Student: The target is an AMP-binding enzyme from Providencia vermicola, possibly just one domain of it: MESLLIDHPSIKDVSVVGIPDYLLGEKIKAYIITFSEEILTLQQIRKYLLDKSVVWHKLPDQIEVVSSFEYTLVGKINKKAIR

The starting antibody Fv, numbered sequentially along each chain, is: VH: EVQLVESGGGLVQPGGSLRLSCVASGFTFSSSEMNWVRQAPGKGLEWLSYINSGGDVIYYADSVKGRFTISRDNAKNSMYLQMNSLRAEDTAVYYCVRYEYDKEISPTYKFFGSWGQGTLVTVSS VL: DIVMTQSPLSLPVTPGEPASISCRSSQSLLDDGDNYLDWYLQKPGQSPQLLIYLASIRYSGVPDRFSGSGSGTDFTLKISRVEAEDVGVYYCMQSYSPPTFGQGTRLEIK

Co-folded model of the target and the binder:
């Protein structure tokens, strides 16, 4: 999913994480850095991914546009710190 | 106990409009993803529409796109289907359907676990 | 749209005998080891109820005489010993994309 999202013309960087959900078990959330201040909606992202043949159940449940990501001490994106 | 109760069905002429309601109880409606499914008399099942918990993601089957509008009011535990430009082929029982899941088996897989009893829409001259 | 084709469309069975219903999809429903196919039963005068999800997992409360199998494009629902309460119309449904149903298989006691 991250590889498909990074190909989107408005997306500079992306991190997809599972968020614990008491009712569903896990929700899929995409943190997105855009090239500009443009607004991306969850509907637009889900449609883009559906058009790329992403499975119905693996589409993001949430998105959040952010300015930066935090990294672990070893240089990987700290997905647990993105909340 | 999970309950889904549809209402608003009836007899309508072609080209007319109806608004269906689904009132939910026995679960946290505002966290649930919901669907409409219909069944023409003596025929099979047809998925029509999906709405996510926040109401900001909506999908339609091609057969109803542009004519039907799904919505929800989480404060009233209710989902709606506004049906415009009705046709004879829209004659069906309309079901309110809740997505359920089994987090012990799959954290993300959802299925049609809860169905209402349905409300009949008849489109006829 | 993914087309779901069931066979047979009508299935008369003798009580106590096995039954088998086939479902084929117009494209593969397999992704990352999971098959995105569900089975539903609609008993006479009732709303549909879930039997099997992810091709092979029984929903809570479904008797173990029901089993699902298959992968990719070909799926089977089996009832090891048909009981009178099993009468109704059986539907497969794909959830790989926005859902579509098979045309249904009517199971009747002969």
């Amino acid at each position: 999913m991250e590889s498909l999202l990074i190909d989107h013309p408005s997306i500079k960087d992306v991190s997809v994480v599972g968020i614990p959900d008491y009712l569903l078990g896990e929700k899929i959330k995409a943190y997105i850095i855009t090239f500009s201040e443009e607004i991306l909606t969850l509907q637009q992202i889900r449609k883009y991914l559906l058009d790329k043949s992403v499975v119905w159940h693996k589409l993001p449940d949430q998105i959040e546009v952010v300015s930066s990501f935090e990294y672990t001490l070893v240089g990987k994106i700290n997905k647990k710190a993105i909340r | 106990e999970v309950q889904l109760v549809e209402s608003g069905g009836g007899l309508v002429q072609p080209g007319g409009s109806l608004r269906l309601s689904c009132v939910a109880s026995g679960f946290t409606f505002s966290s649930s993803e919901m669907n409409w499914v219909r069944q023409a008399p003596g025929k099979g099942l047809e998925w029509l529409s999906y709405i996510n918990s926040g109401g900001d993601v909506i999908y339609y089957a091609d057969s109803v796109k542009g004519r039907f509008t799904i919505s929800r009011d989480n404060a009233k535990n209710s989902m709606y289907l506004q049906m415009n430009s009705l046709r004879a082929e829209d004659t069906a029982v309309y079901y309110c359907v809740r997505y359920e899941y089994d987090k012990e088996i799959s954290p993300t897989y959802k299925f049609f676990g809860s169905w209402g009893q349905g409300t009949l829409v008849t489109v006829s001259s | 749209d993914i087309v779901m084709t069931q066979s047979p469309l009508s299935l008369p069975v003798t009580p106590g005998e096995p039954a088998s219903i086939s479902c084929r999809s117009s494209q593969s429903l397999l992704d990352d080891g999971d098959n995105y196919l569900d089975w539903y039963l609609q008993k006479p005068g009732q709303s549909p109820q879930l039997l099997i999800y992810l091709a092979s997992i029984r929903y809570s409360g479904v008797p173990d005489r029901f089993s699902g199998s298959g992968s990719g494009t070909d799926f089977t629902l089996k009832i090891s010993r048909v009981e009178a309460e099993d009468v109704g119309v059986y539907y497969c449904m794909q959830s790989y994309s926005p859902p579509t149903f098979g045309q249904g298989t009517r199971l009747e006691i002969k």

Tutor: Every structure and binding change here is a computational prediction, not a measurement.

Student: Assume heavy-chain p.Tyr59Asp and light-chain p.Asp31Tyr, p.Ser95Ile and p.Ser97Phe are introduced. Is binding predicted to drop?

Tutor: Yes, it's predicted to drop. Heavy-chain Asp59 hydrogen-bonds to target Trp56 but gives up tyrosine's contacts with Arg46 and Leu50. Light-chain Tyr31 loses the salt bridge to target Lys58, and Ile95 the hydrogen bond to His57. Phe97 gains packing on target Leu50 and Trp56, apparently too little to compensate.

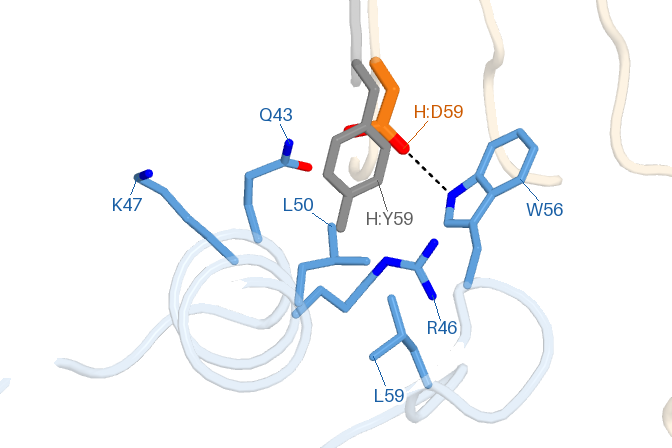
Heavy-chain p.Tyr59Asp near target Arg46, Leu50 and Trp56, with the old side chain gray, the new one orange and target residues blue. The close-ups each come from a single predicted structure, whose polar contacts are dashed; the text follows the consensus of the predictions, so the two can differ.

Student: How would you characterise the impact of heavy-chain p.Tyr59Lys, p.Pro107Leu and p.Tyr109Arg with light-chain p.Ser95Asp?

Tutor: The bound state is predicted to be greatly destabilised. No reliable pose emerges, so the new contacts are unknown. In the parent, heavy-chain Tyr109 and light-chain Ser95 both touch target His57, and charges may suit that spot poorly.

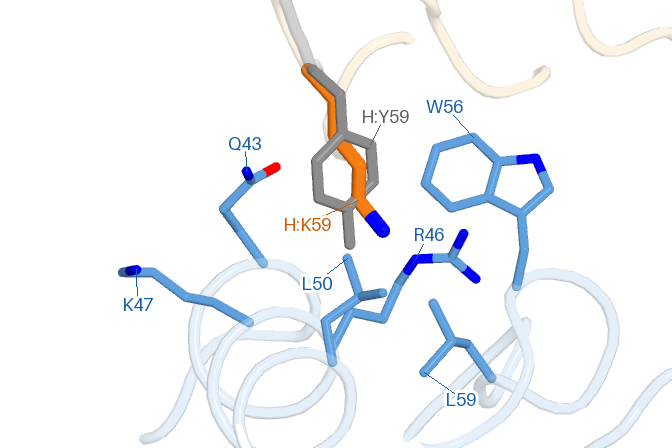
Heavy-chain p.Tyr59Lys, laid onto the parent's pose, near target Arg46, Leu50 and Trp56.

Student: Is a mutant with heavy-chain p.Tyr59Pro, p.Tyr101Phe and p.Tyr109Asp plus light-chain p.Asp31Pro likely to gain or lose affinity?

Tutor: It's predicted to lose a great deal, and its placement is uncertain. Heavy-chain Phe101 lacks the hydroxyl that bonds to the backbone of target Leu23 and Leu24, Asp109 lacks the ring that meets His57, and the prolines may distort their loops.

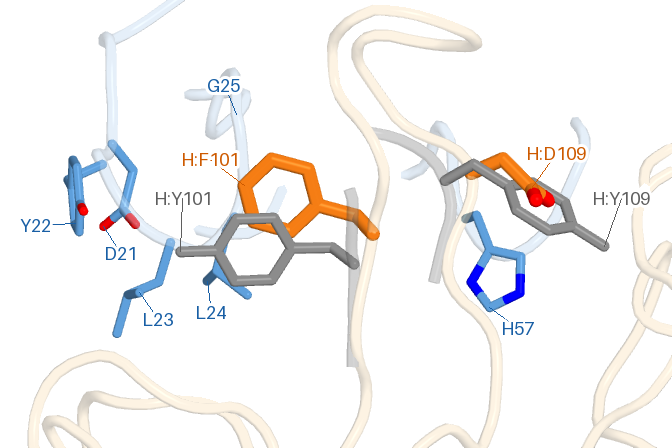
Heavy-chain p.Tyr101Phe and p.Tyr109Asp with target Leu23, Leu24 and His57.

Student: Are heavy-chain p.Val57Asn, p.Ile58Thr, p.Lys103Arg and p.Thr108Gly likely to harm binding?

Tutor: No, they're predicted to help, and this mutant becomes the parent. Where valine only packed, heavy-chain Asn57 hydrogen-bonds to target Gln43 and Arg46, polar partners that suit an amide. Thr58 keeps its backbone bond to target Gln43. Arg103 extends its packing to target Leu23 and Leu24. Gly108 trades contact with target Ile28 for a backbone bond to Leu24, while heavy-chain Tyr101 loses its bond there. The credit can't be divided among the four.

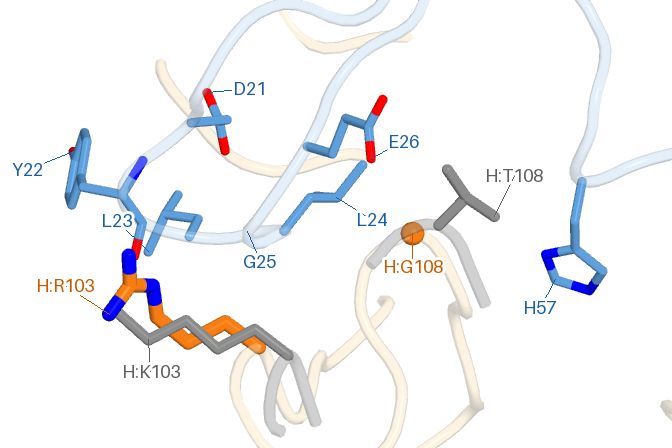
Heavy-chain p.Lys103Arg and p.Thr108Gly with target Tyr22, Leu23, Leu24 and Gly25.

Student: Suppose we add heavy-chain p.Tyr101Phe and p.Pro107Thr with light-chain p.Asp32Tyr and p.Tyr36Arg. Does predicted binding fall?

Tutor: Yes, steeply, and the complex can't be modelled with confidence. Light-chain Tyr32 cannot keep aspartate's salt bridge to target Lys58, while Arg36 puts a positive charge where a ring lay against Val55 and His57. Either might contribute.

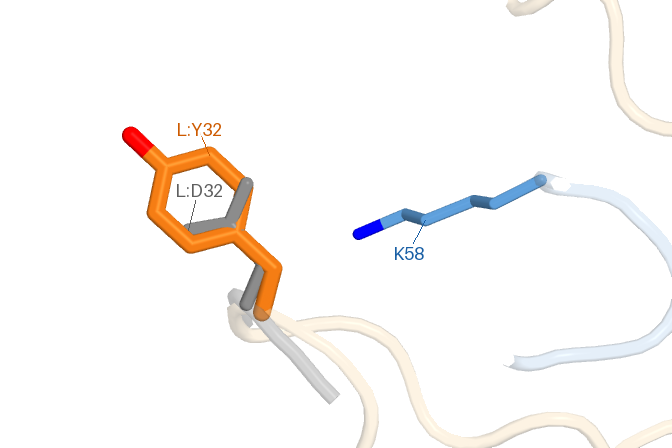
Light-chain p.Asp32Tyr, laid onto the parent's pose, beside target Lys58.

Student: What does light-chain p.Tyr96Arg do to the bound state?

Tutor: It's predicted to stabilise it, and is carried forward. Arginine keeps tyrosine's packing on target Val55 and backbone bond with Trp56, and adds a hydrogen bond to the Ser53 backbone. That extra bond from a long donor side chain plausibly explains the gain.

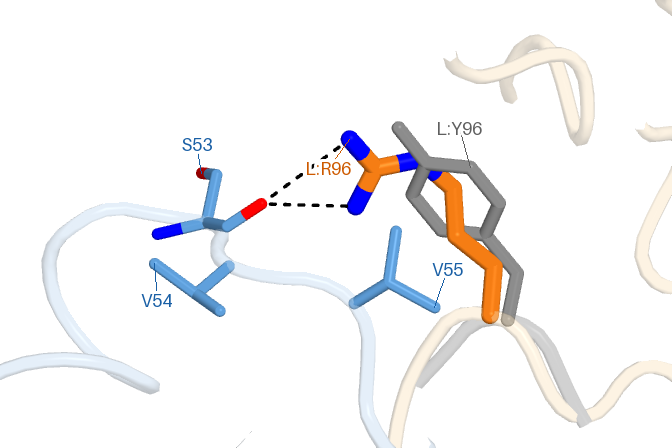
Light-chain p.Tyr96Arg beside target Ser53, Val54 and Val55.

Student: Assess whether heavy-chain p.Asn57His gains or loses affinity.

Tutor: It's expected to lose affinity. Histidine still hydrogen-bonds to target Arg46 but only rests against Gln43, and light-chain Pro98 loses contact with target Leu50. The smaller amide seems better shaped to bond with both helix residues.

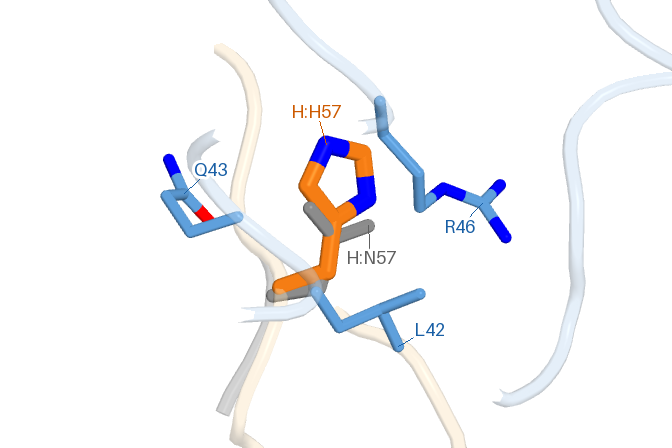
Heavy-chain p.Asn57His near target Leu42, Gln43 and Arg46.

Student: Would heavy-chain p.Tyr50Phe, p.Thr58Gln, p.Gly108Ser and p.Tyr109Ile be harmful?

Tutor: Yes, they're predicted to be very harmful. Phe50 and Gln58 preserve the contacts with target Trp56 and Gln43. However, Ser108 swaps the backbone bond with target Leu24 for packing on His57, and Ile109 has no steady contact. The light chain also loses Asp32's salt bridge to target Lys58 and Ser95's backbone bond to His57, suggesting that the disturbance spreads.

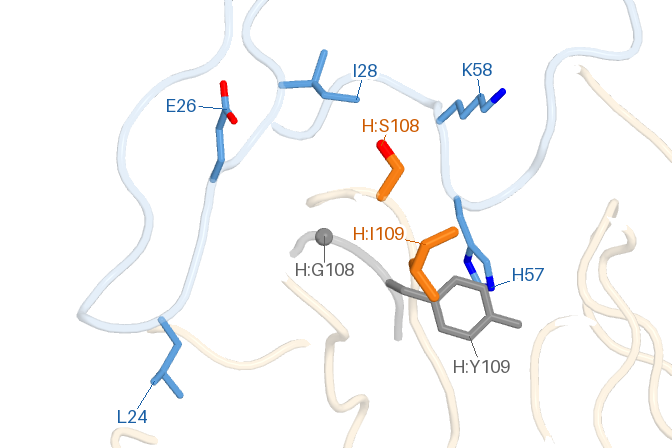
Heavy-chain p.Gly108Ser and p.Tyr109Ile with target Leu24, His57 and Lys58.

Student: Assume heavy-chain p.Asp56Arg is introduced. Is binding predicted to drop?

Tutor: Yes, predicted to drop sharply. The aspartate only grazes target Leu42 and Gln43, and arginine grazes Gln43, so contacts don't explain it. Reversing the charge near the helix carrying target Arg46 may be unfavorable, but that is conjecture.

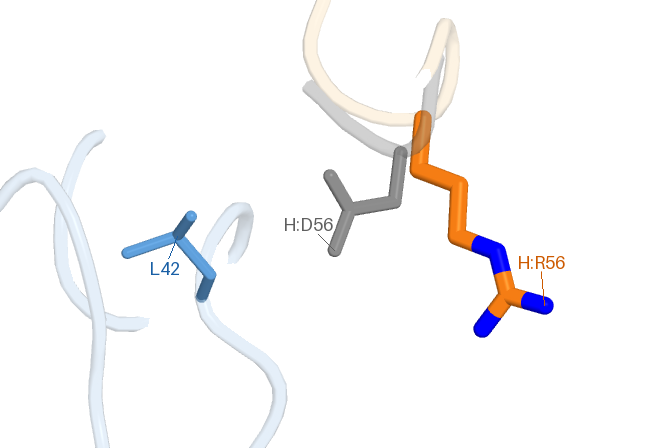
Heavy-chain p.Asp56Arg near target Leu42.

Student: How would you characterise heavy-chain p.Tyr50Trp with p.Arg103Asn?

Tutor: The modelled complex is destabilised. Trp50 keeps target Trp56 and also reaches Arg46, but heavy-chain Asn57 loses its hydrogen bonds to target Gln43 and Arg46, perhaps through crowding. Asn103 looks too short for the target's Tyr22 to Gly25 stretch, losing arginine's backbone bond and nearly all its packing.

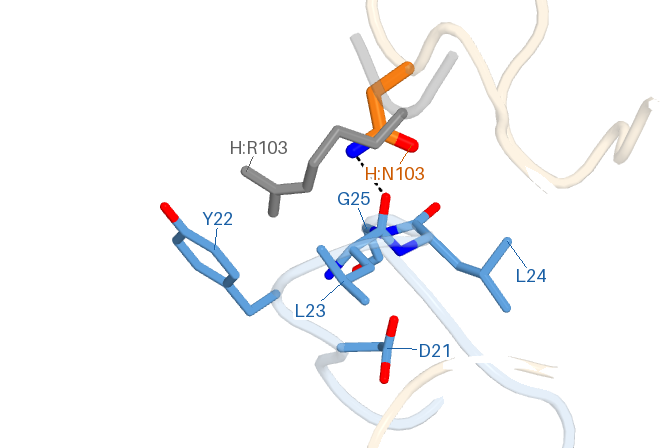
Heavy-chain p.Arg103Asn beside the target loop from Asp21 to Gly25.

Student: Is heavy-chain p.Tyr101Ser with light-chain p.Arg96Lys likely to gain or lose affinity?

Tutor: Likely neither; predicted affinity holds, and the parent stays. Light-chain Lys96 keeps the contacts with target Val55 and Trp56 but misses Ser53. Heavy-chain Ser101 gives up packing on target Leu23 and gains a bond to the Leu24 backbone. These changes may cancel.

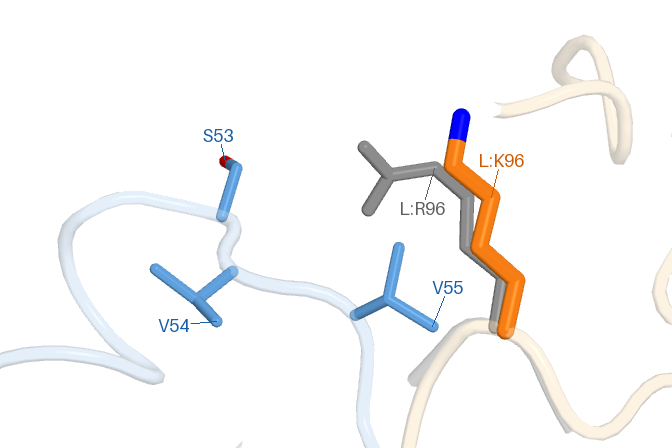
Light-chain p.Arg96Lys beside target Ser53, Val54 and Val55.

Student: Is heavy-chain p.Tyr59Arg with light-chain p.Tyr36Arg, p.Arg96Tyr and p.Pro98Gly likely to be harmful?

Tutor: Yes, severely so in the prediction, which finds no dependable binding arrangement. Heavy-chain Tyr59 and light-chain Pro98 cover target Leu50 and Trp56 in the parent, a nonpolar patch that arginine and glycine probably serve badly. Light-chain position 96 also reverts to the less favored tyrosine, and position 36 loses its ring.

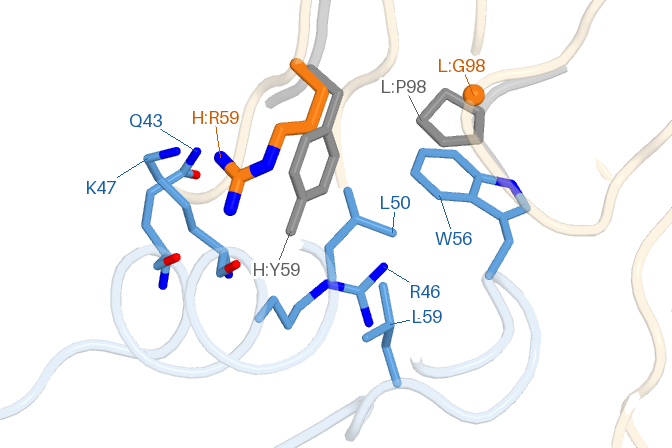
Heavy-chain p.Tyr59Arg and light-chain p.Pro98Gly, laid onto the parent's pose, near target Arg46, Leu50 and Trp56.

Student: Assume heavy-chain p.Asp56Pro, p.Tyr99Arg and p.Tyr109Glu with light-chain p.Ser95Thr. Is binding predicted to weaken?

Tutor: Yes, predicted to weaken greatly, leaving the pose unresolved. In the parent, heavy-chain Tyr99 hydrogen-bonds to target Trp56, while heavy-chain Tyr109 and light-chain Ser95 hold target His57. Disturbing all three may be too much, though no single mutation can be blamed.

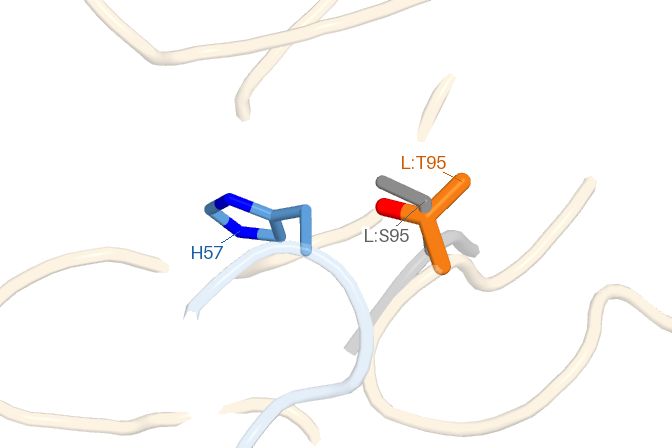
Light-chain p.Ser95Thr beside target His57.

Student: What is the impact of heavy-chain p.Tyr59Val with light-chain p.Ser97Leu on the bound state?

Tutor: It's predicted to be stabilised, making this the parent. Heavy-chain Val59 still packs against target Leu50 and Trp56, so a compact hydrophobe seems sufficient. Light-chain Leu97 settles against target Ser53, whereas serine only brushed Trp56. Either or both could supply the gain.

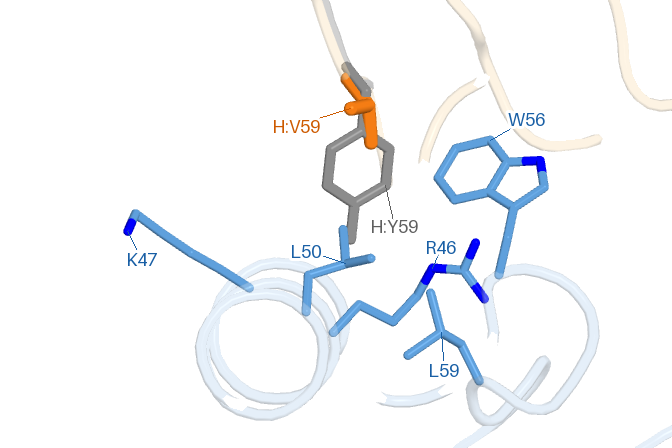
Heavy-chain p.Tyr59Val near target Arg46, Leu50 and Trp56.

Student: Assess heavy-chain p.Asn57Val, p.Thr58Ile, p.Tyr99Phe and p.Arg103Lys: is affinity gained or lost?

Tutor: It's predicted to be lost. Val57 packs on target Leu42 and Arg46 without asparagine's hydrogen bonds, while Ile58 keeps the backbone bond to Gln43. Phe99 touches target Trp56 but has no hydroxyl to bond with it. Lys103 still bonds to the backbone of target Tyr22 but not Asp21. The lost hydrogen bonds probably add up.

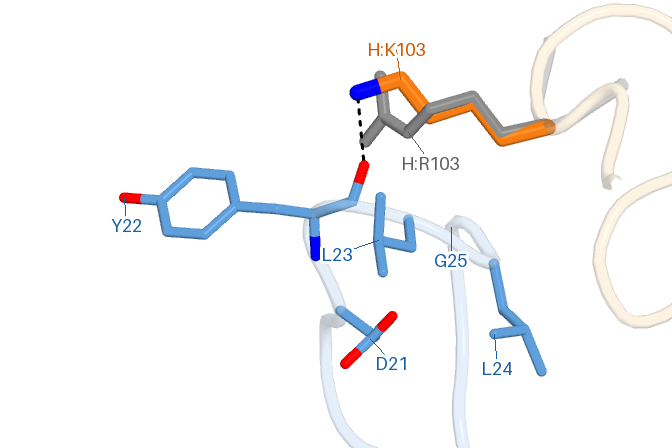
Heavy-chain p.Arg103Lys beside the target loop from Asp21 to Gly25.

Student: Which design comes out best overall?

Tutor: The one carrying heavy-chain p.Val57Asn, p.Ile58Thr, p.Tyr59Val, p.Lys103Arg and p.Thr108Gly with light-chain p.Tyr96Arg and p.Ser97Leu. It has a confidently modelled interface and is predicted to bind far better than the start: VH: EVQLVESGGGLVQPGGSLRLSCVASGFTFSSSEMNWVRQAPGKGLEWLSYINSGGDNTVYADSVKGRFTISRDNAKNSMYLQMNSLRAEDTAVYYCVRYEYDREISPGYKFFGSWGQGTLVTVSS VL: DIVMTQSPLSLPVTPGEPASISCRSSQSLLDDGDNYLDWYLQKPGQSPQLLIYLASIRYSGVPDRFSGSGSGTDFTLKISRVEAEDVGVYYCMQSRLPPTFGQGTRLEIK

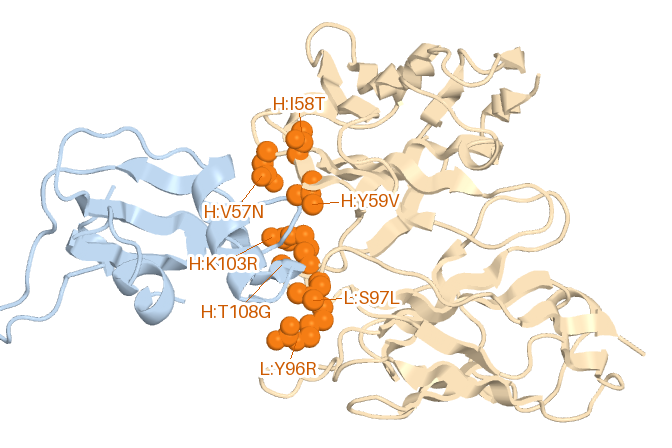
The whole final complex, with the target pale blue, the binder pale orange and side chains that differ from the start as orange spheres.

Student: What does this target want from a binder?

Tutor: The predictions favor uncharged cover for target Leu50, Val55, Trp56 and His57, supplied by heavy-chain Tyr50, Val59, Tyr99 and Tyr109 and light-chain Tyr36, Ser95, Pro98 and Pro99. Within that cover, heavy-chain Tyr99 and light-chain Ser95 add hydrogen bonds.

Around it, they favor polar partners: an amide at heavy-chain 57 for target Gln43 and Arg46, and aspartates at light-chain 31 and 32 for Lys58. Arginine's reach suits exposed target backbone, at Asp21 and Tyr22 from heavy-chain 103 and at Ser53 from light-chain 96. Glycine at heavy-chain 108 bonds with target Leu24, and leucine at light-chain 97 packs on Ser53.

They disfavor arginine at heavy-chain 56 and histidine at heavy-chain 57. On weaker evidence, from combined mutations, they also argue against charges at heavy-chain 59 or 109 or light-chain 36, a short side chain at heavy-chain 103, and giving up the salt bridges to target Lys58.